# A nanobody against a mixed polar and hydrophobic surface of endoribonuclease L-PSP

Burying a hydrophobic group is usually favorable, whereas burying a charge requires a partner to replace the lost water. The site on endoribonuclease L-PSP, from the Terrabacteria group, posed both situations at once: its helices and flanking loops placed aliphatic side chains among charged and polar ones. All structures and outcomes here came from prediction rather than measurement, and real binding may differ.

Target sequence: MVAELKSVGPYSLYRWAGDLLFISGQLPINPHTGLLEEGFKDQCARSLSNIQTILEGEGLTLNDIVKLTVLVDDLEDFNEVNEVFEEVFDQPYPSRSTFEAARLPKDALIEIEAIAIKS

Starting nanobody: EVQLAESGGGLVEPGGSLRLSCAASGRISSILESGWGRQAPGKQRELVATIFGFGSSTYVDSVKGRFTISRDNAKNTVYLQMNSLKPEDTAVYYCNADVVDRDGTIYLSWGQGTQVTVSS

Structure prediction before any mutation:
Amino acid sequence: MVAELKSVGPYSLYRWAGDLLFISGQLPINPHTGLLEEGFKDQCARSLSNIQTILEGEGLTLNDIVKLTVLVDDLEDFNEVNEVFEEVFDQPYPSRSTFEAARLPKDALIEIEAIAIKS
Amino acid sequence: EVQLAESGGGLVEPGGSLRLSCAASGRISSILESGWGRQAPGKQRELVATIFGFGSSTYVDSVKGRFTISRDNAKNTVYLQMNSLKPEDTAVYYCNADVVDRDGTIYLSWGQGTQVTVSS
């Protein structure tokens, strides 16, 4: 069976605009179970893993990300975002906005969207 | 196209150790996420350990500190080192992986399973 992340509404999972790849925000849903991961750090890693899956399907890697937008349910988790990103990304790091959302879909603790570039 | 083969299961005494292996074969470009699940008799399959494509790992609480997932990308093989085994760990263990083939298609694959029995 092909492992595939899919949009569940009237939006694309990702779209190319020239050399830029715009990736819709990824909830930390485990594609193998259909469930949210437990705990903030595992959710953060899962959202990044879902982004990685999309990138690899288009022949890109996490190193091709130029912008991340990180939505959290509670900014008290800001340092945990940094901890996970330090483990995942090599320098130079993607540019980034991080802010608190009143509520995320499915009561997720985090959602991450990305813009990547094809060189 | 892509196949996963588990090995390393067996019978072990409580407190013992086993190392499970899961070798992926076929037209593989890379392995993204991989992991191990287990299913005890009369229970649903549960995920036990995951290793992400970027190398971070997660574990279900019942195995934290006892099990370690790792990967050898050169061999396309995922391992589960199981220490301090308990009777409650008795189950069929299944590996899974998200595999990118050489055409860029991503497959979720599961192996056939290997039996682990923890009993005196």
């Amino acid at each position: 069976m092909v492992a595939e992340l899919k949009s569940v509404g009237p939006y694309s999972l990702y779209r190319w605009a020239g050399d830029l790849l715009f990736i819709s925000g990824q909830l930390p849903i485990n594609p193998h179970t259909g469930l949210l991961e437990e705990g903030f750090k595992d959710q953060c890693a899962r959202s990044l893993s879902n982004i990685q899956t999309i990138l690899e399907g288009e022949g890109l890697t996490l190193n091709d990300i130029v912008k991340l937008t990180v939505l959290v349910d509670d900014l008290e988790d800001f340092n945990e975002v940094n901890e996970v990103f330090e483990e995942v990304f090599d320098q130079p790091y993607p540019s980034r906005s991080t802010f608190e959302a009143a509520r995320l879909p499915k009561d997720a603790l985090i959602e991450i969207e990305a813009i990547a570039i094809k060189s | 196209e892509v196949q996963l083969a588990e090995s390393g299961g067996g019978l072990v005494e409580p407190g013992g150790s086993l190392r499970l292996s899961c070798a992926a074969s076929g037209r593989i470009s890379s392995i993204l996420e991989s992991g191990w699940g287990r299913q005890a008799p009369g229970k649903q399959r549960e995920l036990v350990a995951t290793i992400f494509g970027f190398g971070s790992s997660t574990y279900v609480d019942s195995v934290k500190g006892r099990f370690t997932i790792s990967r050898d990308n050169a061999k396309n093989t995922v391992y589960l080192q199981m220490n301090s085994l308990k009777p409650e760990d008795t189950a069929v263990y299944y590996c899974n992986a998200d595999v990118v083939d050489r055409d860029g298609t991503i497959y979720l694959s599961w192996g056939q399973g290997t039996q682990v029995t923890v009993s005196s």

Numbering runs sequentially along each chain, without an antibody scheme. Each round was compared with the working design, the best one up to that point.

## 1. Ile106His

Our model suggested that Ile106His severely hindered recognition of the target. In the binder's CDR3, isoleucine had rested against target Thr53 and Gly57. With histidine the complex could not be placed reliably, leaving the cause uncertain.

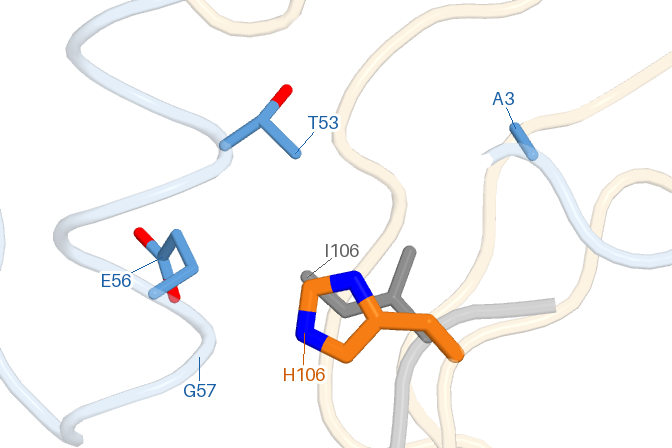
Ile106His near target Thr53, Glu56 and Gly57, with the old side chain gray, the new one orange and target residues blue. In every panel, a dashed line is a polar contact in that particular model; some don't hold up in repeat predictions, and the text doesn't count them.

## 2. Thr58Ile

The Thr58Ile change seemed to help predicted binding. This CDR2 position kept its contact with target Asp42 and also reached Glu37. Acidic side chains have nonpolar stems, which the larger isoleucine may have covered more fully. The variant became the working design.

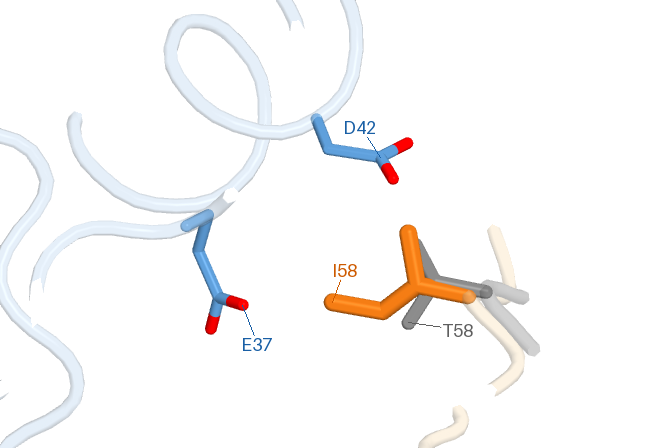
Thr58Ile beside target Glu37 and Asp42.

## 3. Phe54Trp + Ile58Met + Ile106Tyr

For the Phe54Trp + Ile58Met + Ile106Tyr variant, modelled binding probably deteriorated. In CDR2, phenylalanine had occupied a largely hydrophobic patch formed by target Ala45, Leu48, Ser49, Leu62 and Val88. Tryptophan kept these neighbors and added Gln52, while methionine kept isoleucine's partners. Binder Tyr106 lay against target Ala3 and Thr53, with a main-chain hydrogen bond to Ala3. The added contacts did not explain the decline, and no single replacement could be blamed.

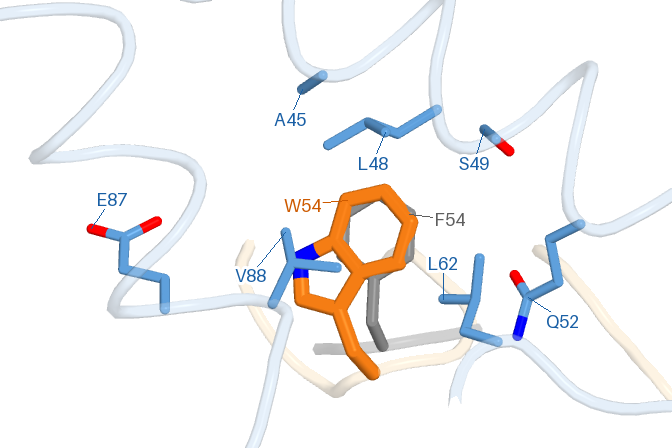
Phe54Trp among target Ala45, Leu48, Ser49, Gln52, Leu62 and Val88.

## 4. Ile106Phe

The model suggested that Ile106Phe hindered recognition. Isoleucine had only grazed target Val2, Thr53, Glu56 and Gly57 in the working design, whereas the ring pressed against Val2, Ala3 and Thr53. All three aromatic residues tried here had appeared in poorer designs, so a branched aliphatic shape may have fitted better.

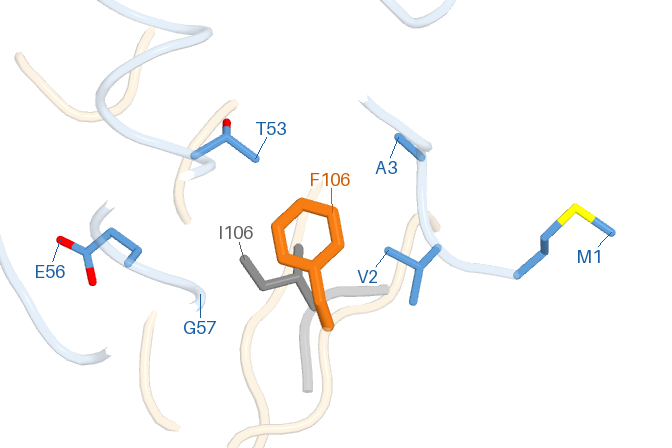
Ile106Phe with target Val2, Ala3, Thr53, Glu56 and Gly57.

## 5. Glu33Tyr + Gly53Asn + Leu108Asp

Together, Glu33Tyr + Gly53Asn + Leu108Asp seemed to hurt predicted binding. Binder position 33, in CDR1, exchanged a salt bridge with target Arg46 for a hydrogen bond and packing with target His32. Binder Asn53 hydrogen-bonded to target Gln52, and binder position 108 traded packing on His32 for a main-chain bond to target Met1. The lost ion pair was a plausible cause, though this round did not isolate it.

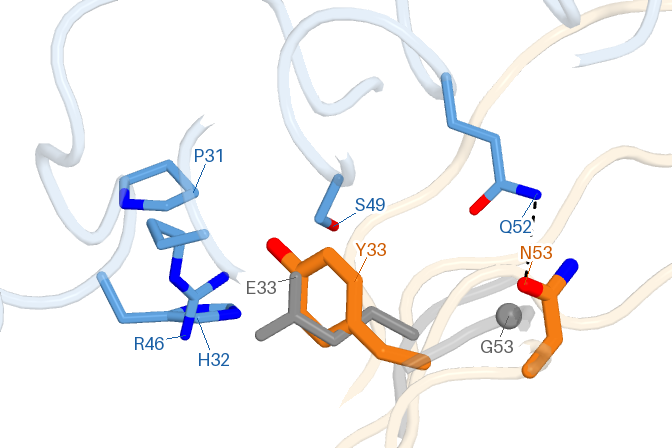
Glu33Tyr and Gly53Asn near target His32, Arg46 and Gln52.

## 6. Gly53Lys + Phe54Tyr + Tyr107Gly

With Gly53Lys + Phe54Tyr + Tyr107Gly, expected binding fell sharply. The nanobody adopted a different pose, in which its Lys53 and Tyr54 both made polar contacts with target Asp42 and Glu87. The ring left target Leu48, Leu62 and Val88, and binder position 107 lost its slight contact with target Val2. The new bonds apparently did not compensate for the original fit.

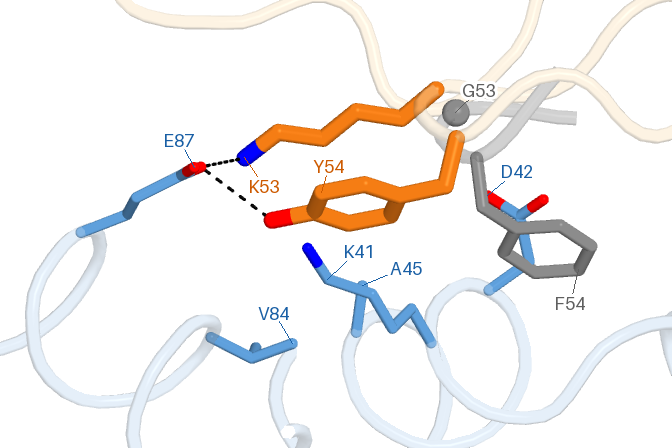
Gly53Lys and Phe54Tyr near target Lys41, Asp42 and Glu87, with the old binder superimposed on the new pose.

## 7. Thr105Glu

Our model suggested that Thr105Glu had little effect on recognition. This CDR3 threonine had no persistent partner, and glutamate merely brushed target Met1, so the charge probably stayed in water. The replacement was not retained.

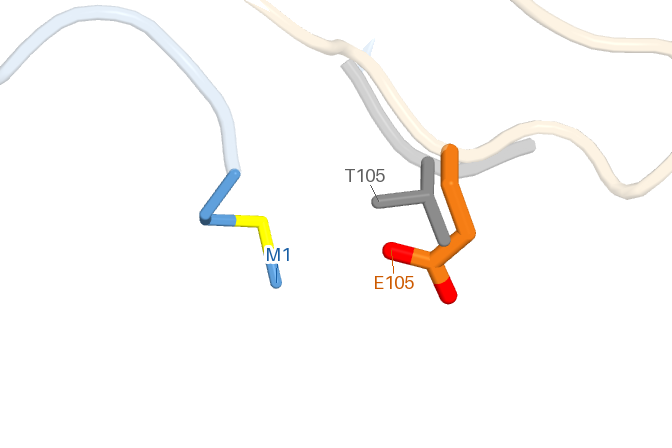
Thr105Glu near target Met1.

## 8. Gly104Asn

The Gly104Asn change seemed to do almost nothing to predicted binding. Asparagine extended from CDR3 toward target Glu56, Gly57 and Gly59, where glycine had made no lasting contact, but only skimmed them. The working design kept glycine.

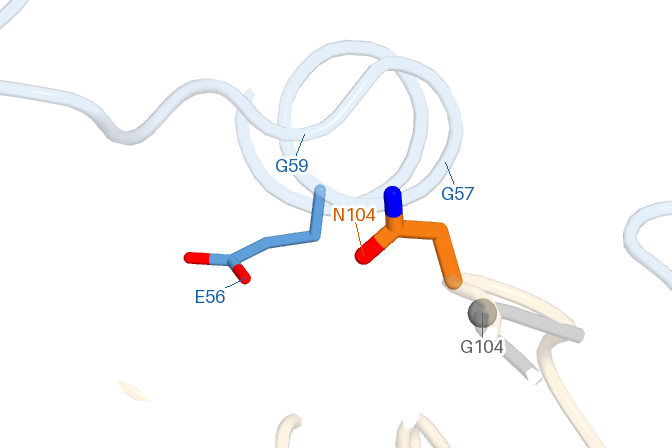
Gly104Asn near target Glu56, Gly57 and Gly59.

## 9. Gly53Arg + Ser56Ala + Leu108Ile

For Gly53Arg + Ser56Ala + Leu108Ile, computed binding probably weakened. Binder Arg53 formed a salt bridge with target Glu56, and binder Ala56, like serine, made only glancing contacts. Binder Ile108 kept target His32 and gained Met1. The contacts offered no clear explanation, although every design that replaced binder Gly53 had now fared worse.

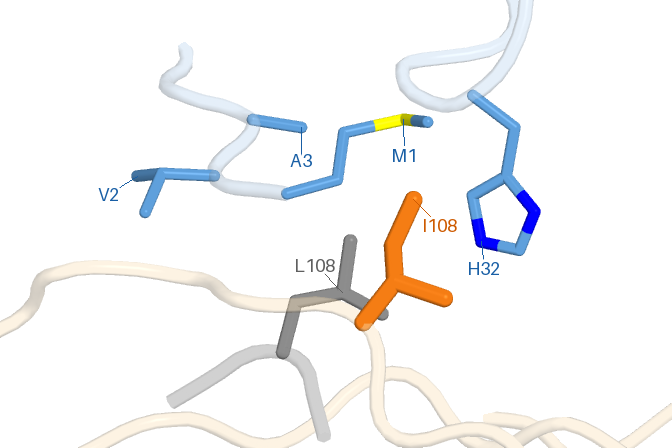
Leu108Ile with target Met1, Val2, Ala3 and His32.

## 10. Leu32Lys

The model suggested that Leu32Lys strongly hindered recognition. This CDR1 leucine had lain against target Glu56. Lysine did not pair with that acid, but hydrogen-bonded to target Ser49 and Thr53, close to Arg46. Repulsion between the two positive charges may have outweighed those bonds.

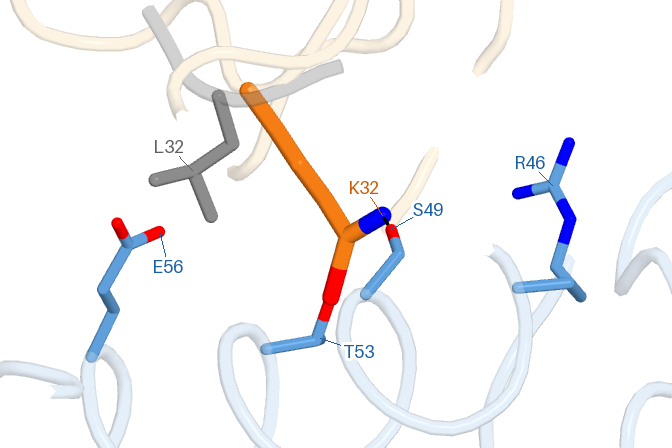
Leu32Lys among target Arg46, Ser49, Thr53 and Glu56.

## 11. Leu108Gly

The Leu108Gly change seemed to leave predicted binding about the same. This CDR3 position lost its packing on target His32 and retained only faint contact with Met1 and Val2, implying that leucine had contributed little. Glycine was not adopted.

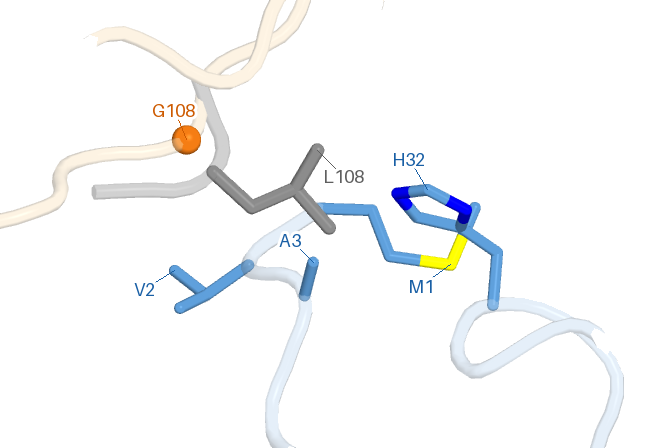
Leu108Gly near target Met1, Val2 and His32.

## 12. Tyr107Phe

For the Tyr107Phe variant, modelled binding probably persisted unchanged. Removing the hydroxyl let this CDR3 ring settle more closely on target Val2, with no evident benefit. Tyrosine stayed.

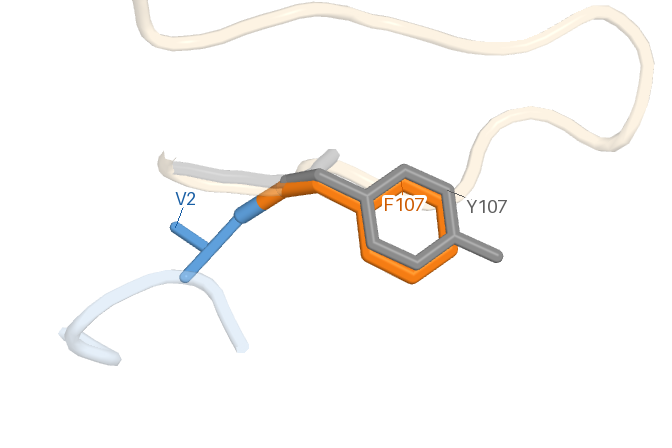
Tyr107Phe beside target Val2.

## 13. Ser56Asn + Ile58His + Asp98Phe

Our model suggested that Ser56Asn + Ile58His + Asp98Phe greatly hindered recognition. Binder Asn56 hydrogen-bonded to target Glu87, and binder His58 to Glu37 and Asp42. In CDR3, Phe98 packed against target Pro31 and His32, giving up aspartate's hydrogen bond to that histidine. Either this loss or the cost of dehydrating the new polar groups could have contributed.

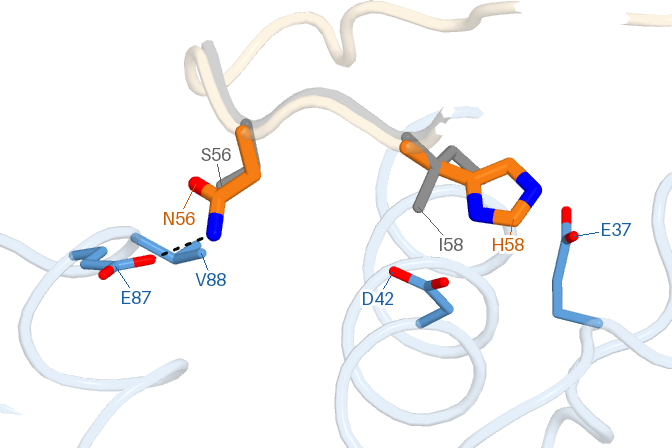
Ser56Asn and Ile58His near target Glu37, Asp42 and Glu87.

## 14. Leu108Tyr

The Leu108Tyr change seemed to help predicted binding. Tyrosine retained target His32, added packing on Ala3 and formed a main-chain hydrogen bond with Met1. Nearby, binder Ile106 bonded to the Ala3 backbone and binder Asp98 packed against His32. Because the Met1 bond had also appeared in poorer designs, the ring's fit between His32 and the target's N-terminus was the likelier explanation. This became the working design.

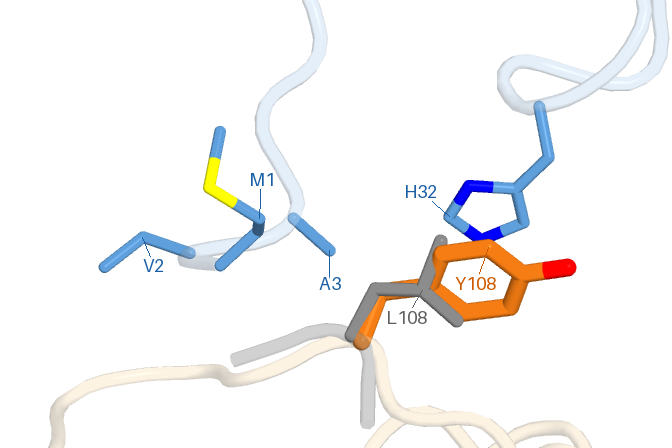
Leu108Tyr with target Met1, Ala3 and His32.

## 15. Thr105Glu

For Thr105Glu in this new background, expected binding remained much the same. Threonine's packing on target Val2 gave way to a light touch on Met1, and binder Ile106 lost its bond to target Ala3. These N-terminal contacts appeared dispensable, and threonine was kept.

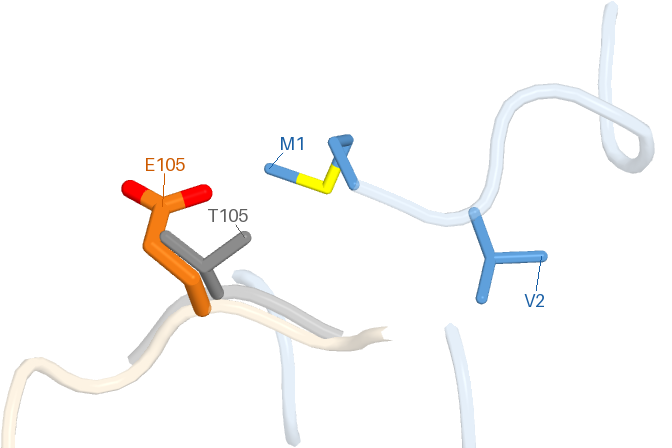
Thr105Glu near target Met1 and Val2.

## 16. Phe54Tyr + Ile58Leu + Tyr108Trp

The model suggested that Phe54Tyr + Ile58Leu + Tyr108Trp severely hindered recognition. Binder Tyr54 stayed in the hydrophobic patch and hydrogen-bonded to the backbone of target Ala45. Binder Leu58 lost target Glu37, and Trp108 kept tyrosine's partners, although binder Asp98 no longer packed on target His32. A hydroxyl in nonpolar surroundings may have been costly, but the three effects could not be separated.

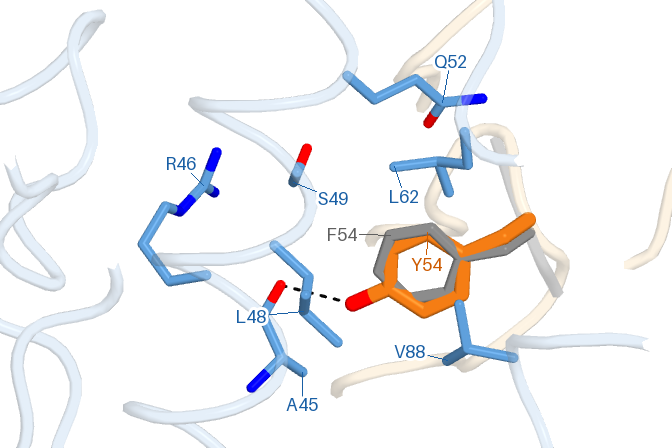
Phe54Tyr among target Ala45, Leu48, Ser49, Leu62 and Val88.

## 17. Glu33Met

The Glu33Met change seemed to hurt predicted binding badly. Methionine packed against target His32 but could not preserve the salt bridge with Arg46. Made alone, this replacement supported the inference from round 5 that the arginine needed a counter-charge.

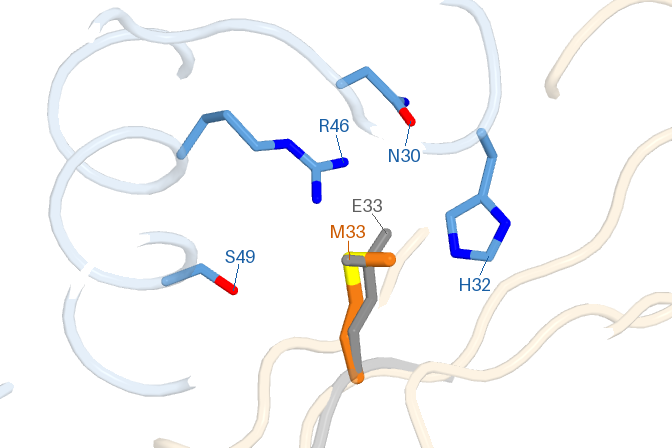
Glu33Met near target His32 and Arg46.

## 18. Leu32Val + Ser56Ile + Gly104Asn

For Leu32Val + Ser56Ile + Gly104Asn, modelled binding probably improved. Binder Val32 kept target Gln52 and Glu56 but released Thr53. Binder Ile56 packed against target Ala45 and Glu87, where serine had made little contact, while Asn104 remained peripheral. Target Glu56 also gained a hydrogen bond from binder Ser30 and packing from binder Val100. Since Gly104Asn alone had been neutral, the other two were the likelier contributors. All three were carried forward.

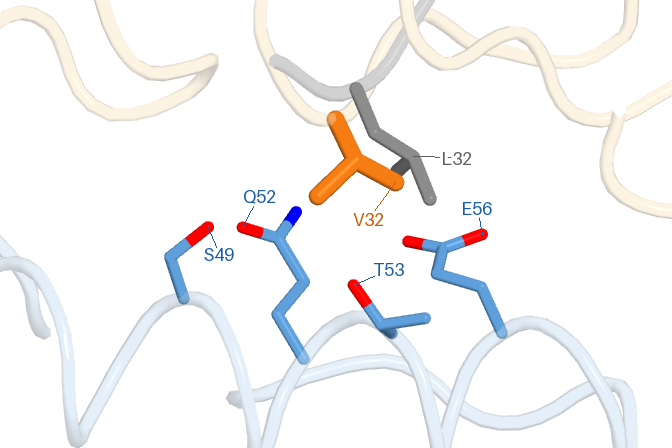
Leu32Val near target Gln52, Thr53 and Glu56.

## What the target favored

The best design combined Leu32Val + Ser56Ile + Thr58Ile + Gly104Asn + Leu108Tyr. Its interface was modelled confidently, and its predicted binding was far better than at the start.

Final nanobody: EVQLAESGGGLVEPGGSLRLSCAASGRISSIVESGWGRQAPGKQRELVATIFGFGISIYVDSVKGRFTISRDNAKNTVYLQMNSLKPEDTAVYYCNADVVDRDNTIYYSWGQGTQVTVSS

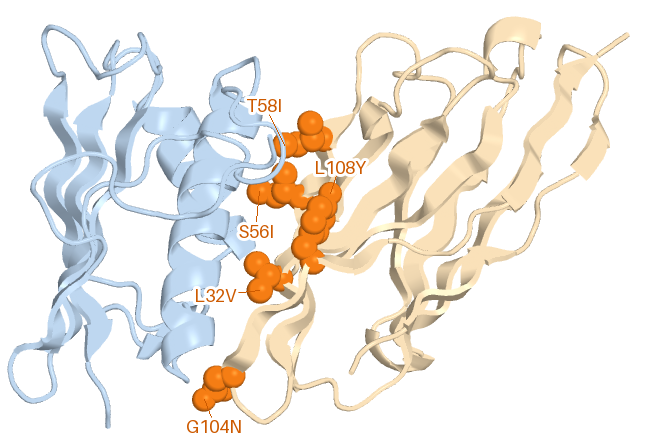
The final complex, with the target pale blue, the binder pale orange and side chains that differ from the start as orange spheres.

The predictions favored a hydrophobic CDR2 core bordered by matched polar groups. Binder Phe52 covered target Ala45, Arg46 and Ser49, and Phe54 occupied the patch around target Leu48, Leu62 and Val88. Binder Glu33 supplied the acid for target Arg46, and Asp98 a hydrogen bond to target His32, against which binder Tyr108 also packed. Branched aliphatic residues suited binder positions 32, 56, 58 and 106, even beside target acids. The clearest evidence for individual choices concerned binder Glu33, Ile58, Ile106 and Tyr108.

The predictions argued against removing the acid at binder position 33, placing a positive charge at 32 or putting a ring at 106. Less certainly, since these came only in combinations, they disfavored replacing binder Gly53 or Phe54. Binder positions 104, 105 and 107 tolerated the single replacements tried, and extra hydrogen bonds or salt bridges were no guarantee of better predicted binding.